# Reading a nanobody interface with MSS4, mutation by mutation

The target is the guanine nucleotide exchange factor MSS4.

Target sequence: MEQDLVSADGKNSRAVLCQRCGCRVLSVGVATLAKRELLLPSMRKKSSLSESSSPDCELLAEHWLVHDMFTFENVGFTKDVGSIKYLVCADCEVGPIGWHSLEEKSNFYVALERVRHE

Starting nanobody, numbered sequentially along the chain: EVQLVESGGGLVQPGGSLTLSCAASGSLASLDVLAWYRQAPGKKRELVAGIIDEDDINYMDSVKGRFTISRDNAKNSVYLQMNSLRAEDTAVYYCAAARPGRLGADYWGQGTLVTVSS

Predicted structure:
Amino acid sequence: MEQDLVSADGKNSRAVLCQRCGCRVLSVGVATLAKRELLLPSMRKKSSLSESSSPDCELLAEHWLVHDMFTFENVGFTKDVGSIKYLVCADCEVGPIGWHSLEEKSNFYVALERVRHE
Amino acid sequence: EVQLVESGGGLVQPGGSLTLSCAASGSLASLDVLAWYRQAPGKKRELVAGIIDEDDINYMDSVKGRFTISRDNAKNSVYLQMNSLRAEDTAVYYCAAARPGRLGADYWGQGTLVTVSS
Repeated sequence: MEQDLVSADGKNSRAVLCQRCGCRVLSVGVATLAKRELLLPSMRKKSSLSESSSPDCELLAEHWLVHDMFTFENVGFTKDVGSIKYLVCADCEVGPIGWHSLEEKSNFYVALERVRHE
Repeated sequence: EVQLVESGGGLVQPGGSLTLSCAASGSLASLDVLAWYRQAPGKKRELVAGIIDEDDINYMDSVKGRFTISRDNAKNSVYLQMNSLRAEDTAVYYCAAARPGRLGADYWGQGTLVTVSS
């Protein structure tokens, strides 16, 4: 099941959707592929991501990168966990599907493994 | 339903200052994500400044140090203080907001024109 997820101009060639509810996260052609290792908690409800306890984490290496917070569709965010806001599906409130650092306020990442492409 | 109305645009000389205001017709305090966008003739609309919450404020590079975004929940208003204005700042400026807990732009104002010219 091999897909060409990156178009000739370096952008996402397919829409990005929530794996659980199918709501659109990003339209075609709005994000670039970033190869960067980021540590994200295991998928869970948004309310659990704001707890002070240390959740299980997964190291994810490929992300859709955007620089404009209003590029997203149906994306929500957590309270700060340290210097990080995690991104979640706004409709089903499950995540994290993404990662945003207060030290890089122009950068918003969505993990390719945490979303579906159509 | 929230309506956003911008004001304060006008003609100003290079090096001058202007304060844009955005009045909300609903509770601004319930909204997390607020932004100013601008669109120059023949160009795409671009993010100028955004607030995700109190500590996550982002500016486009060309306005850093010259523009300040702020909110006043008691007056139900969002502001953009623009200093050291340049000709390239000429544009229609739009106030925008997301629904609570979301990053997508759900509410837009009608825009206010800023012209920087001798």

All the structures and binding effects described here are computed, and none has been measured.

## CDR3 and its surroundings

What does L103Y, in the nanobody's CDR3, do to the starting design? Computed binding goes down. The leucine rests against the target's M69, F72 and F77 and makes a backbone hydrogen bond with V75. Tyrosine keeps all of that and also presses against MSS4's V75, L87 and F108. More contact need not mean a better fit: the larger ring and its hydroxyl may sit poorly in this hydrophobic pocket. The starting design remains the template, the best design so far, from which each variant is made.

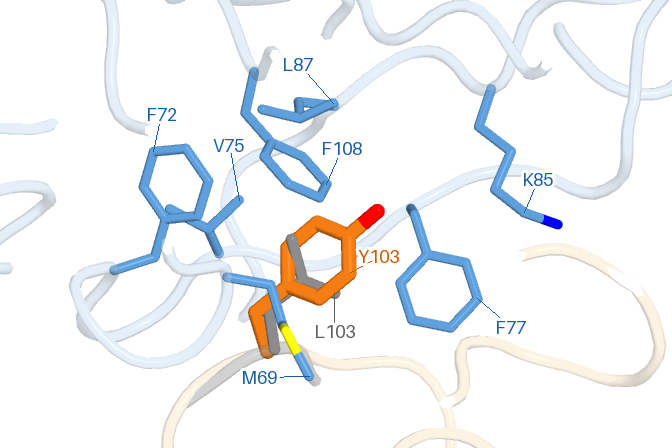
L103Y near target M69, F72, F77 and F108, with the old side chain in gray, the new one in orange and target residues in blue. Dashes in these pictures mark polar contacts in a single prediction; the discussion ignores those that don't recur across predictions.

What about I57E in CDR2 together with R102I in CDR3? Predicted binding is about the same, so neither is kept. Position 57 only grazes the target's K105 either way. Isoleucine at 102 gives up arginine's hydrogen bond to MSS4's N74, its salt bridge with D91 and most of its contact with A90. Those interactions may be worth little, though the paired mutations could mask each other.

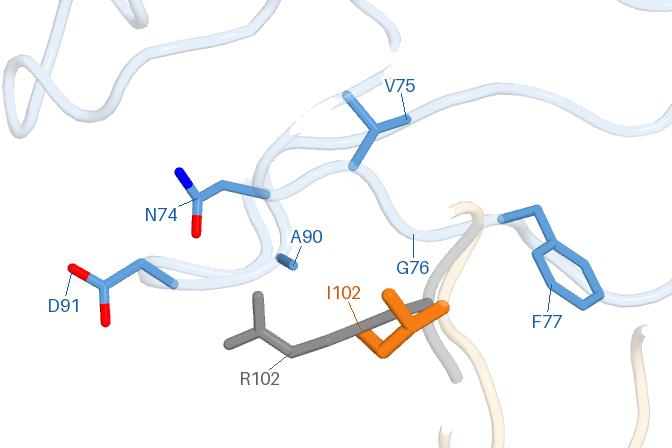
R102I beside the target's N74, A90 and D91.

How does R102Y fare on its own? Computed binding holds level, and the template keeps its arginine. Tyrosine lies against the target's N74 and A90 and replaces the salt bridge to D91 with a hydrogen bond. This suggests that position 102 does not need a positive charge.

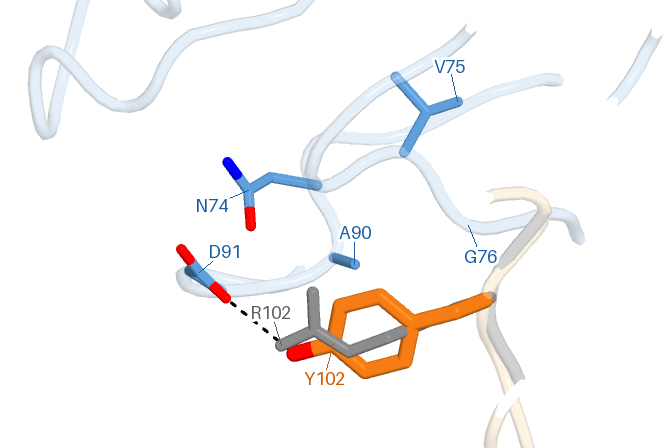
R102Y with target N74, A90 and D91 nearby.

Further along CDR3, what happens with G104L? The variant is predicted to bind about as well as the template and is set aside. Glycine only skims the target's M69, F70 and F72, and leucine makes similarly faint contact with F70, F72 and E73. Meanwhile, the nanobody's A96 loses its contact with target F70. The added bulk seems to find no firm resting place.

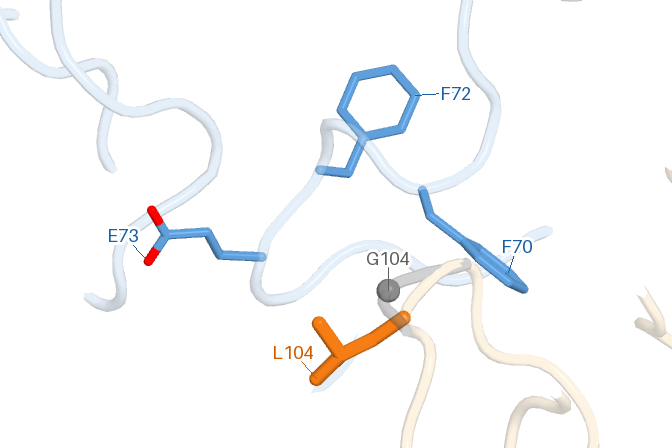
G104L next to F70, F72 and E73 of MSS4.

And G104V, at the same position? Computed binding goes up, and this variant becomes the template. Valine settles against the target's E73, a contact glycine lacks. Elsewhere, nanobody D56 gains a salt bridge with target K85, while nanobody R102 loses contact with target A90. Since leucine brings no gain, hydrophobicity alone is an unlikely explanation. Valine is shorter and branches close to the backbone, so it may both fit better and steady the loop.

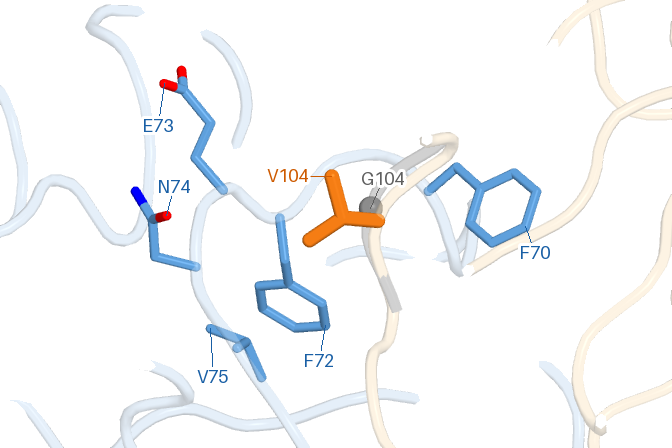
G104V alongside target F70, F72, E73, N74 and V75.

Does G101R, also in CDR3, make a difference? Predicted binding hardly moves, and glycine stays. Arginine preserves the backbone hydrogen bond with the target's F77, leans on that residue and adds a hydrogen bond to the backbone of T78. It also brings a positive charge close to MSS4's K46, and the salt bridge from nanobody D56 to target K85 disappears. The gains and costs may cancel.

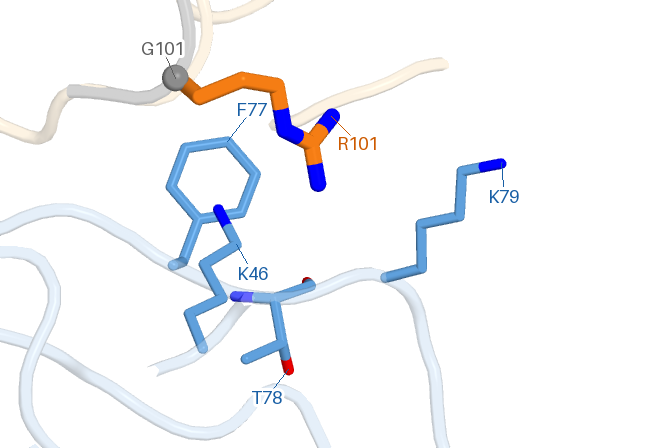
G101R among the target's K46, F77, T78 and K79.

## CDR1 and CDR3 around the hydrophobic patch

What comes of L34V in CDR1? The variant is predicted to bind more tightly, so L34V joins G104V in the template. The contacts do not explain this: leucine only brushes the target's M69, and valine only brushes M69 and F70. One possibility is that the smaller residue adjusts the nanobody's own packing, helping to position its neighbors V33 and A35 against MSS4.

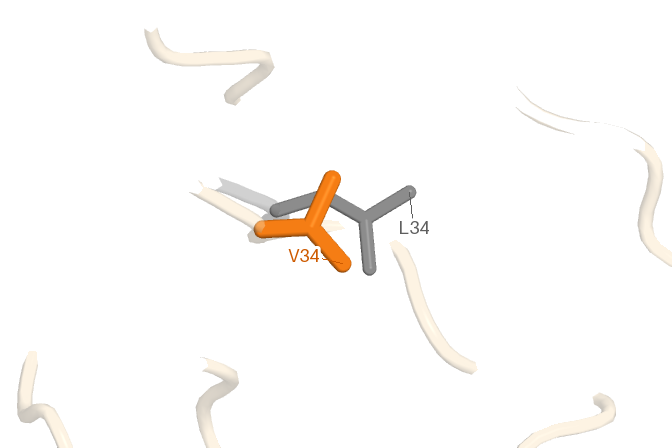
L34V, with no target residue close enough to be drawn.

Back in CDR3, what is the effect of G101A? Computed binding is essentially unchanged, and the mutation is not carried forward. In the current template, glycine makes only glancing contact with the target's V75, G76 and F77. With alanine, the backbone hydrogen bond to F77 returns, and nanobody L103 regains contact with target M69. Earlier models show that bond with glycine too, so it is unlikely to depend on the methyl group.

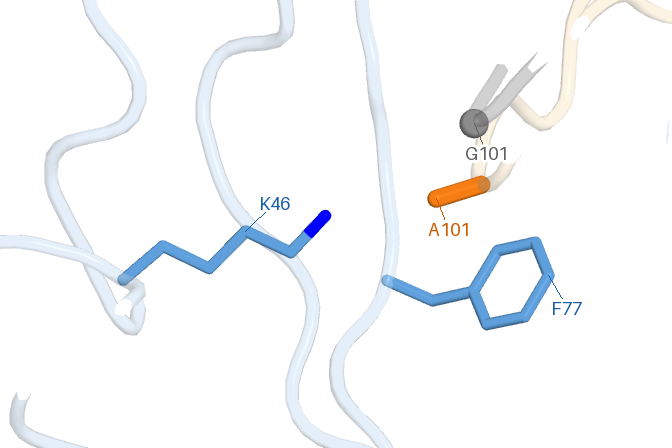
G101A near target K46 and F77.

How do the adjacent CDR1 mutations D32G and V33P work out? Computed binding goes up, and both enter the template. Position 32 has no lasting contact with the target before or after. At 33, valine touches MSS4's M69, F70 and F77, while proline keeps just the phenylalanines. Proline's ring suits aromatic neighbors, and a glycine followed by a proline might favor a useful loop shape. The contacts alone show no clear gain, however, and neither mutation can be credited separately.

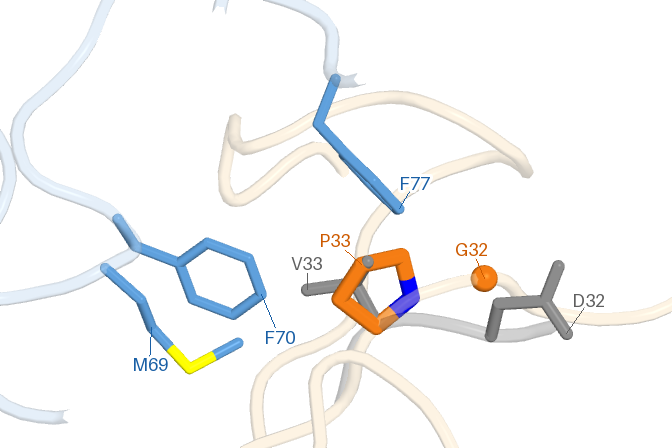
V33P and D32G with the target's M69, F70 and F77.

What happens when CDR3 takes L103T? This variant is predicted to bind more weakly, so leucine stays. In this template, leucine nestles among the target's F72, F77 and F108. Threonine keeps F77 and the backbone bond with V75, touches M69, and adds hydrogen bonds to the backbones of M69 and V75, but it loses F72 and F108. The new polar bonds apparently fail to make up for the lost hydrophobic packing, perhaps because a hydroxyl must shed water to form them.

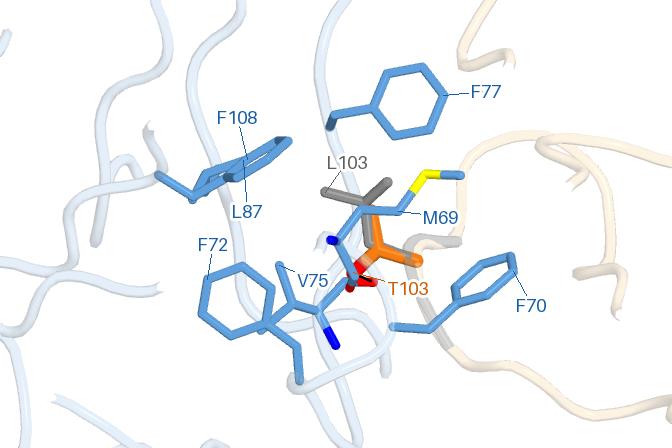
L103T amid target M69, F72, V75, F77 and F108.

How does the same loop respond to a negative charge, with G101D? Predicted binding stays about where it was, as does the template. Aspartate forms a salt bridge with the target's K46 and retains the backbone bond to F77. Nanobody P33 and L103 also pick up contact with target M69. Since neither arginine nor aspartate shifts the outcome, charge near K46 seems to count for little.

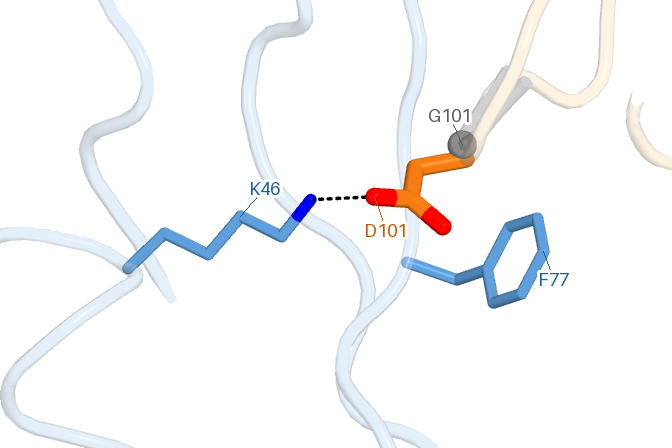
G101D beside K46 and F77 of MSS4.

## CDR2 and CDR3 on either side of the target's F77

Does I51V in CDR2 change anything? Computed binding shows no real change, and isoleucine is retained. Both side chains make only faint contact with the target's M69, so trimming one carbon leaves the interface much as it was.

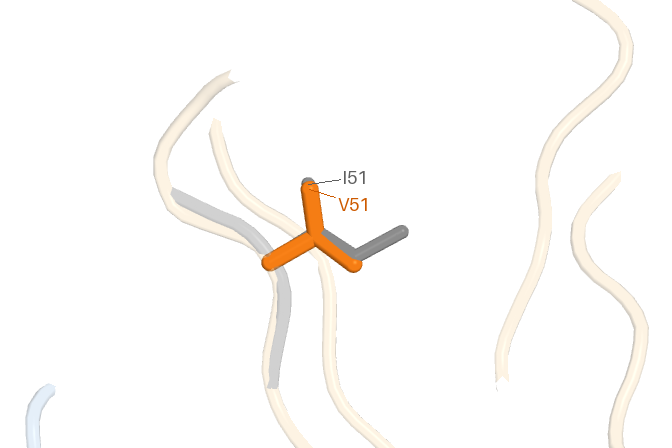
I51V, with no target residue near enough to appear.

What about D55Y in CDR2 combined with L103S in CDR3? Computed binding goes down sharply, and the pair is dropped. Tyrosine at 55 loses aspartate's salt bridge to the target's K85 and its backbone hydrogen bond to K105. Serine at 103 still bonds to the backbone of target V75 but gives up the packing against F72, F77 and F108. Nanobody P33 and G101 also lose their hold on target F77, although nanobody R102 regains its polar contacts. An underfilled pocket would fit the threonine result, but either mutation could contribute.

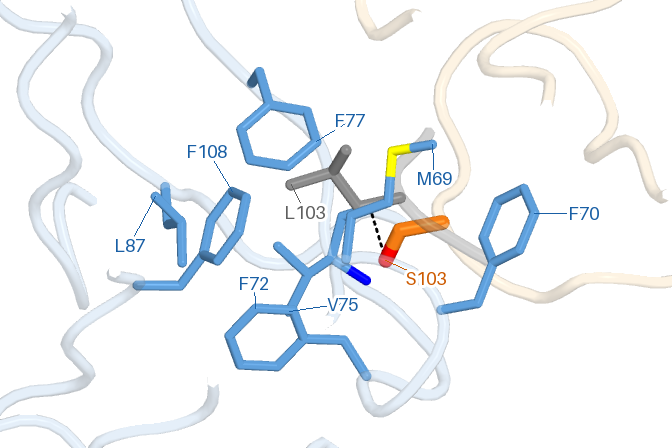
L103S surrounded by target residues including F72, V75, F77 and F108.

Where does the pairing of G50F in CDR2 and G101H in CDR3 land? It is predicted to bind much like the template, and neither mutation is adopted. Glycine 50 scarcely reaches the target's M69, whereas phenylalanine sits against both M69 and F108. Histidine at 101 simply maintains the backbone bond with target F77. Nanobody P33 and L103 gain contact with target M69, but nanobody D55 loses its salt bridge to target K85, which might offset the extra packing.

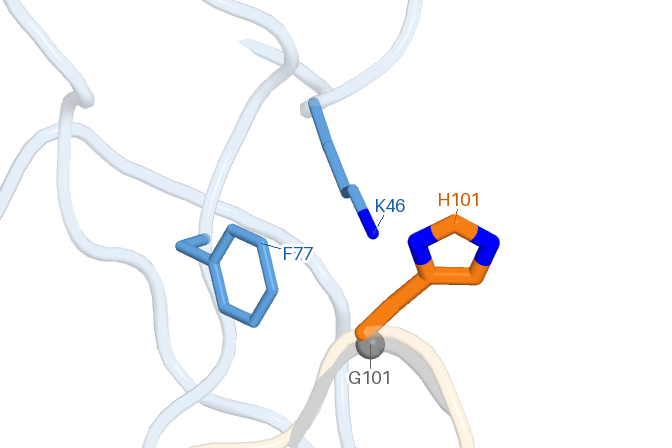
G101H next to the target's K46 and F77.

What follows from reversing a CDR2 charge with D55R, alongside A97V in CDR3? Computed binding stays level, and the template stands. Aspartate 55 lies near both D80 and K85 of MSS4, repelled by one and attracted by the other. Arginine forms a salt bridge with D80 and touches target L102, but gives up the bonds to K85 and K105, which looks like an even trade. Position 97 only skims the target's F70 with either side chain.

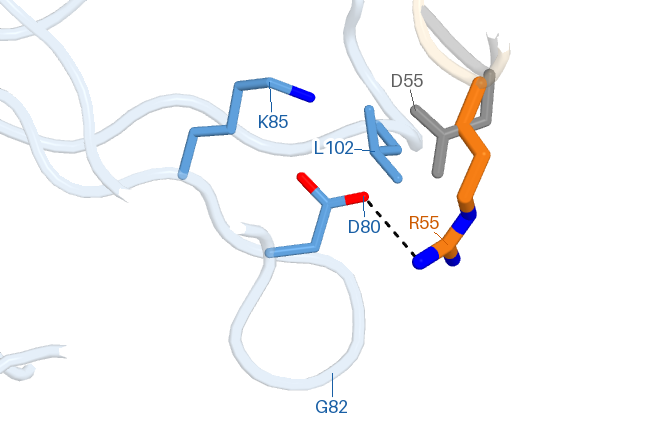
D55R near target D80, G82, K85 and L102.

How does G101N in CDR3 compare with the template? Predicted binding is again similar, and glycine remains. Asparagine makes only light contact with the target's K46, G76 and F77, and the backbone hydrogen bond with F77 is gone. Nanobody N58 also loses contact with target S106. Neither interaction appears essential.

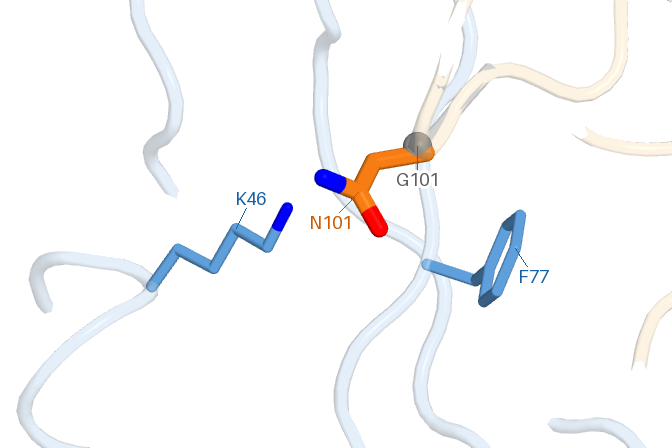
G101N shown with the target's K46 and F77.

What do D53Q and D55E do together in CDR2? They leave computed binding about the same and are not kept. Glutamine at 53 removes a negative charge near the target's D80, but trades the salt bridge with K85 for a hydrogen bond. Glutamate at 55 remains near D80, keeps the backbone bond to target K105 and touches L102, while losing its own bridge to K85. Less repulsion seems to be balanced by less attraction.

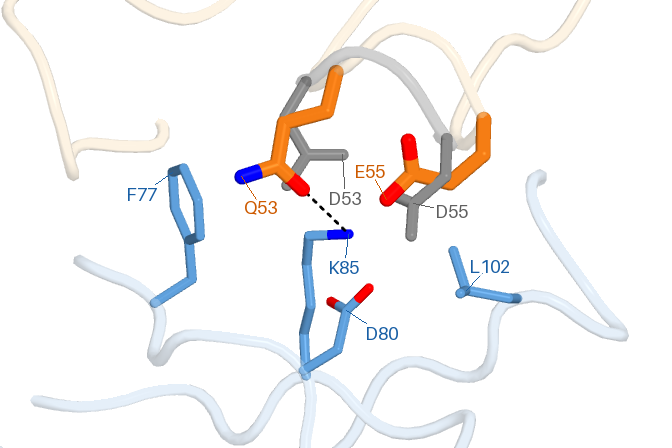
D55E and D53Q beside target F77, D80, K85 and L102.

What is the result of placing aromatics in both loops, with I52W and L103Y? The variant is predicted to bind far more weakly and is discarded. Isoleucine 52 fits among the target's M69, F77, K85 and F108. Tryptophan keeps only M69 of these and lies against D68 and F70 instead, while nanobody D53 comes to rest on target F77 and K85. Tyrosine at 103 touches MSS4's M69, V75, G76 and F77 but loses F72, F108 and the backbone bond with V75. The two large rings may crowd the same patch. L103Y alone lowers predicted binding in an earlier template, so the share due to I52W is uncertain.

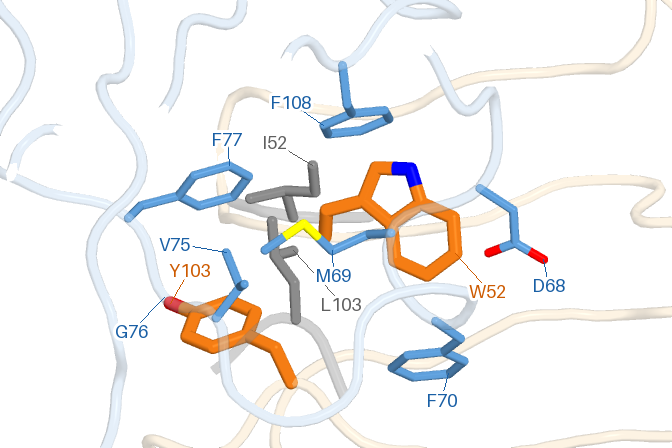
L103Y and I52W with target D68, M69, F70, V75, F77 and F108.

And what of D56E in CDR2 with L103V in CDR3? Computed binding goes down steeply, leaving the template as it is. Glutamate keeps aspartate's hydrogen bond to the target's H100 and its contact with L102, and forms a salt bridge with K85. Next door, nanobody D55 loses its bonds to target K85 and K105. Valine at 103 retains MSS4's F72, F77 and the V75 backbone bond and gains packing with M69 and V75, but no longer reaches F108. The shorter side chain, the rearranged CDR2 contacts or both may be responsible.

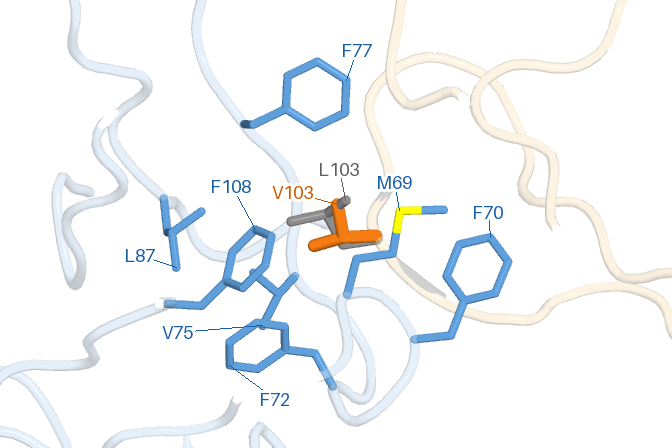
L103V among the target's M69, F72, V75, F77 and F108.

## The whole interface

The best design carries D32G, V33P, L34V and G104V. It is predicted to bind far more tightly than the starting nanobody, and its interface is modelled with confidence.

Final sequence: EVQLVESGGGLVQPGGSLTLSCAASGSLASLGPVAWYRQAPGKKRELVAGIIDEDDINYMDSVKGRFTISRDNAKNSVYLQMNSLRAEDTAVYYCAAARPGRLVADYWGQGTLVTVSS

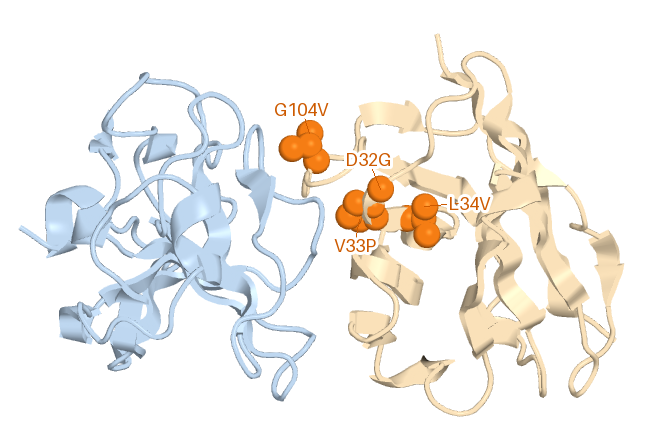
The final complex, with MSS4 in pale blue, the nanobody in pale orange and the side chains that differ from the start as orange spheres.

The predictions favor a binder that covers MSS4's hydrophobic patch of M69, F70, F72, F77 and F108 with small and medium nonpolar side chains. Nanobody P33, A35, Y37, A96, A98 and A105 gather around the target's F70, while nanobody I52 and L103 both reach target F77 and F108. The clearest preference is for leucine at 103, where the backbone also bonds to target V75. Every variant that replaces it, alone or in a pair, has weaker computed binding.

Around that core, the predictions favor valine at 104, against the target's E73 and N74, along with valine at 34 and the glycine and proline pair at 32 and 33. The CDR1 preferences may reflect loop shape more than direct contact.

At the rim, nanobody Y37 hydrogen bonds to target D68, and the CDR2 aspartates at 53, 55 and 56 engage the target's K85, K105 and H100. Polar side chains suit this region, but the exact charges at binder positions 53 and 55 appear negotiable, as do the side chains at 101 and 102. New salt bridges at these positions bring no predicted gain. The changes to avoid are those that disturb the hydrophobic center: a smaller, more polar or bulkier residue at 103, and large aromatics at 52 and 103 together.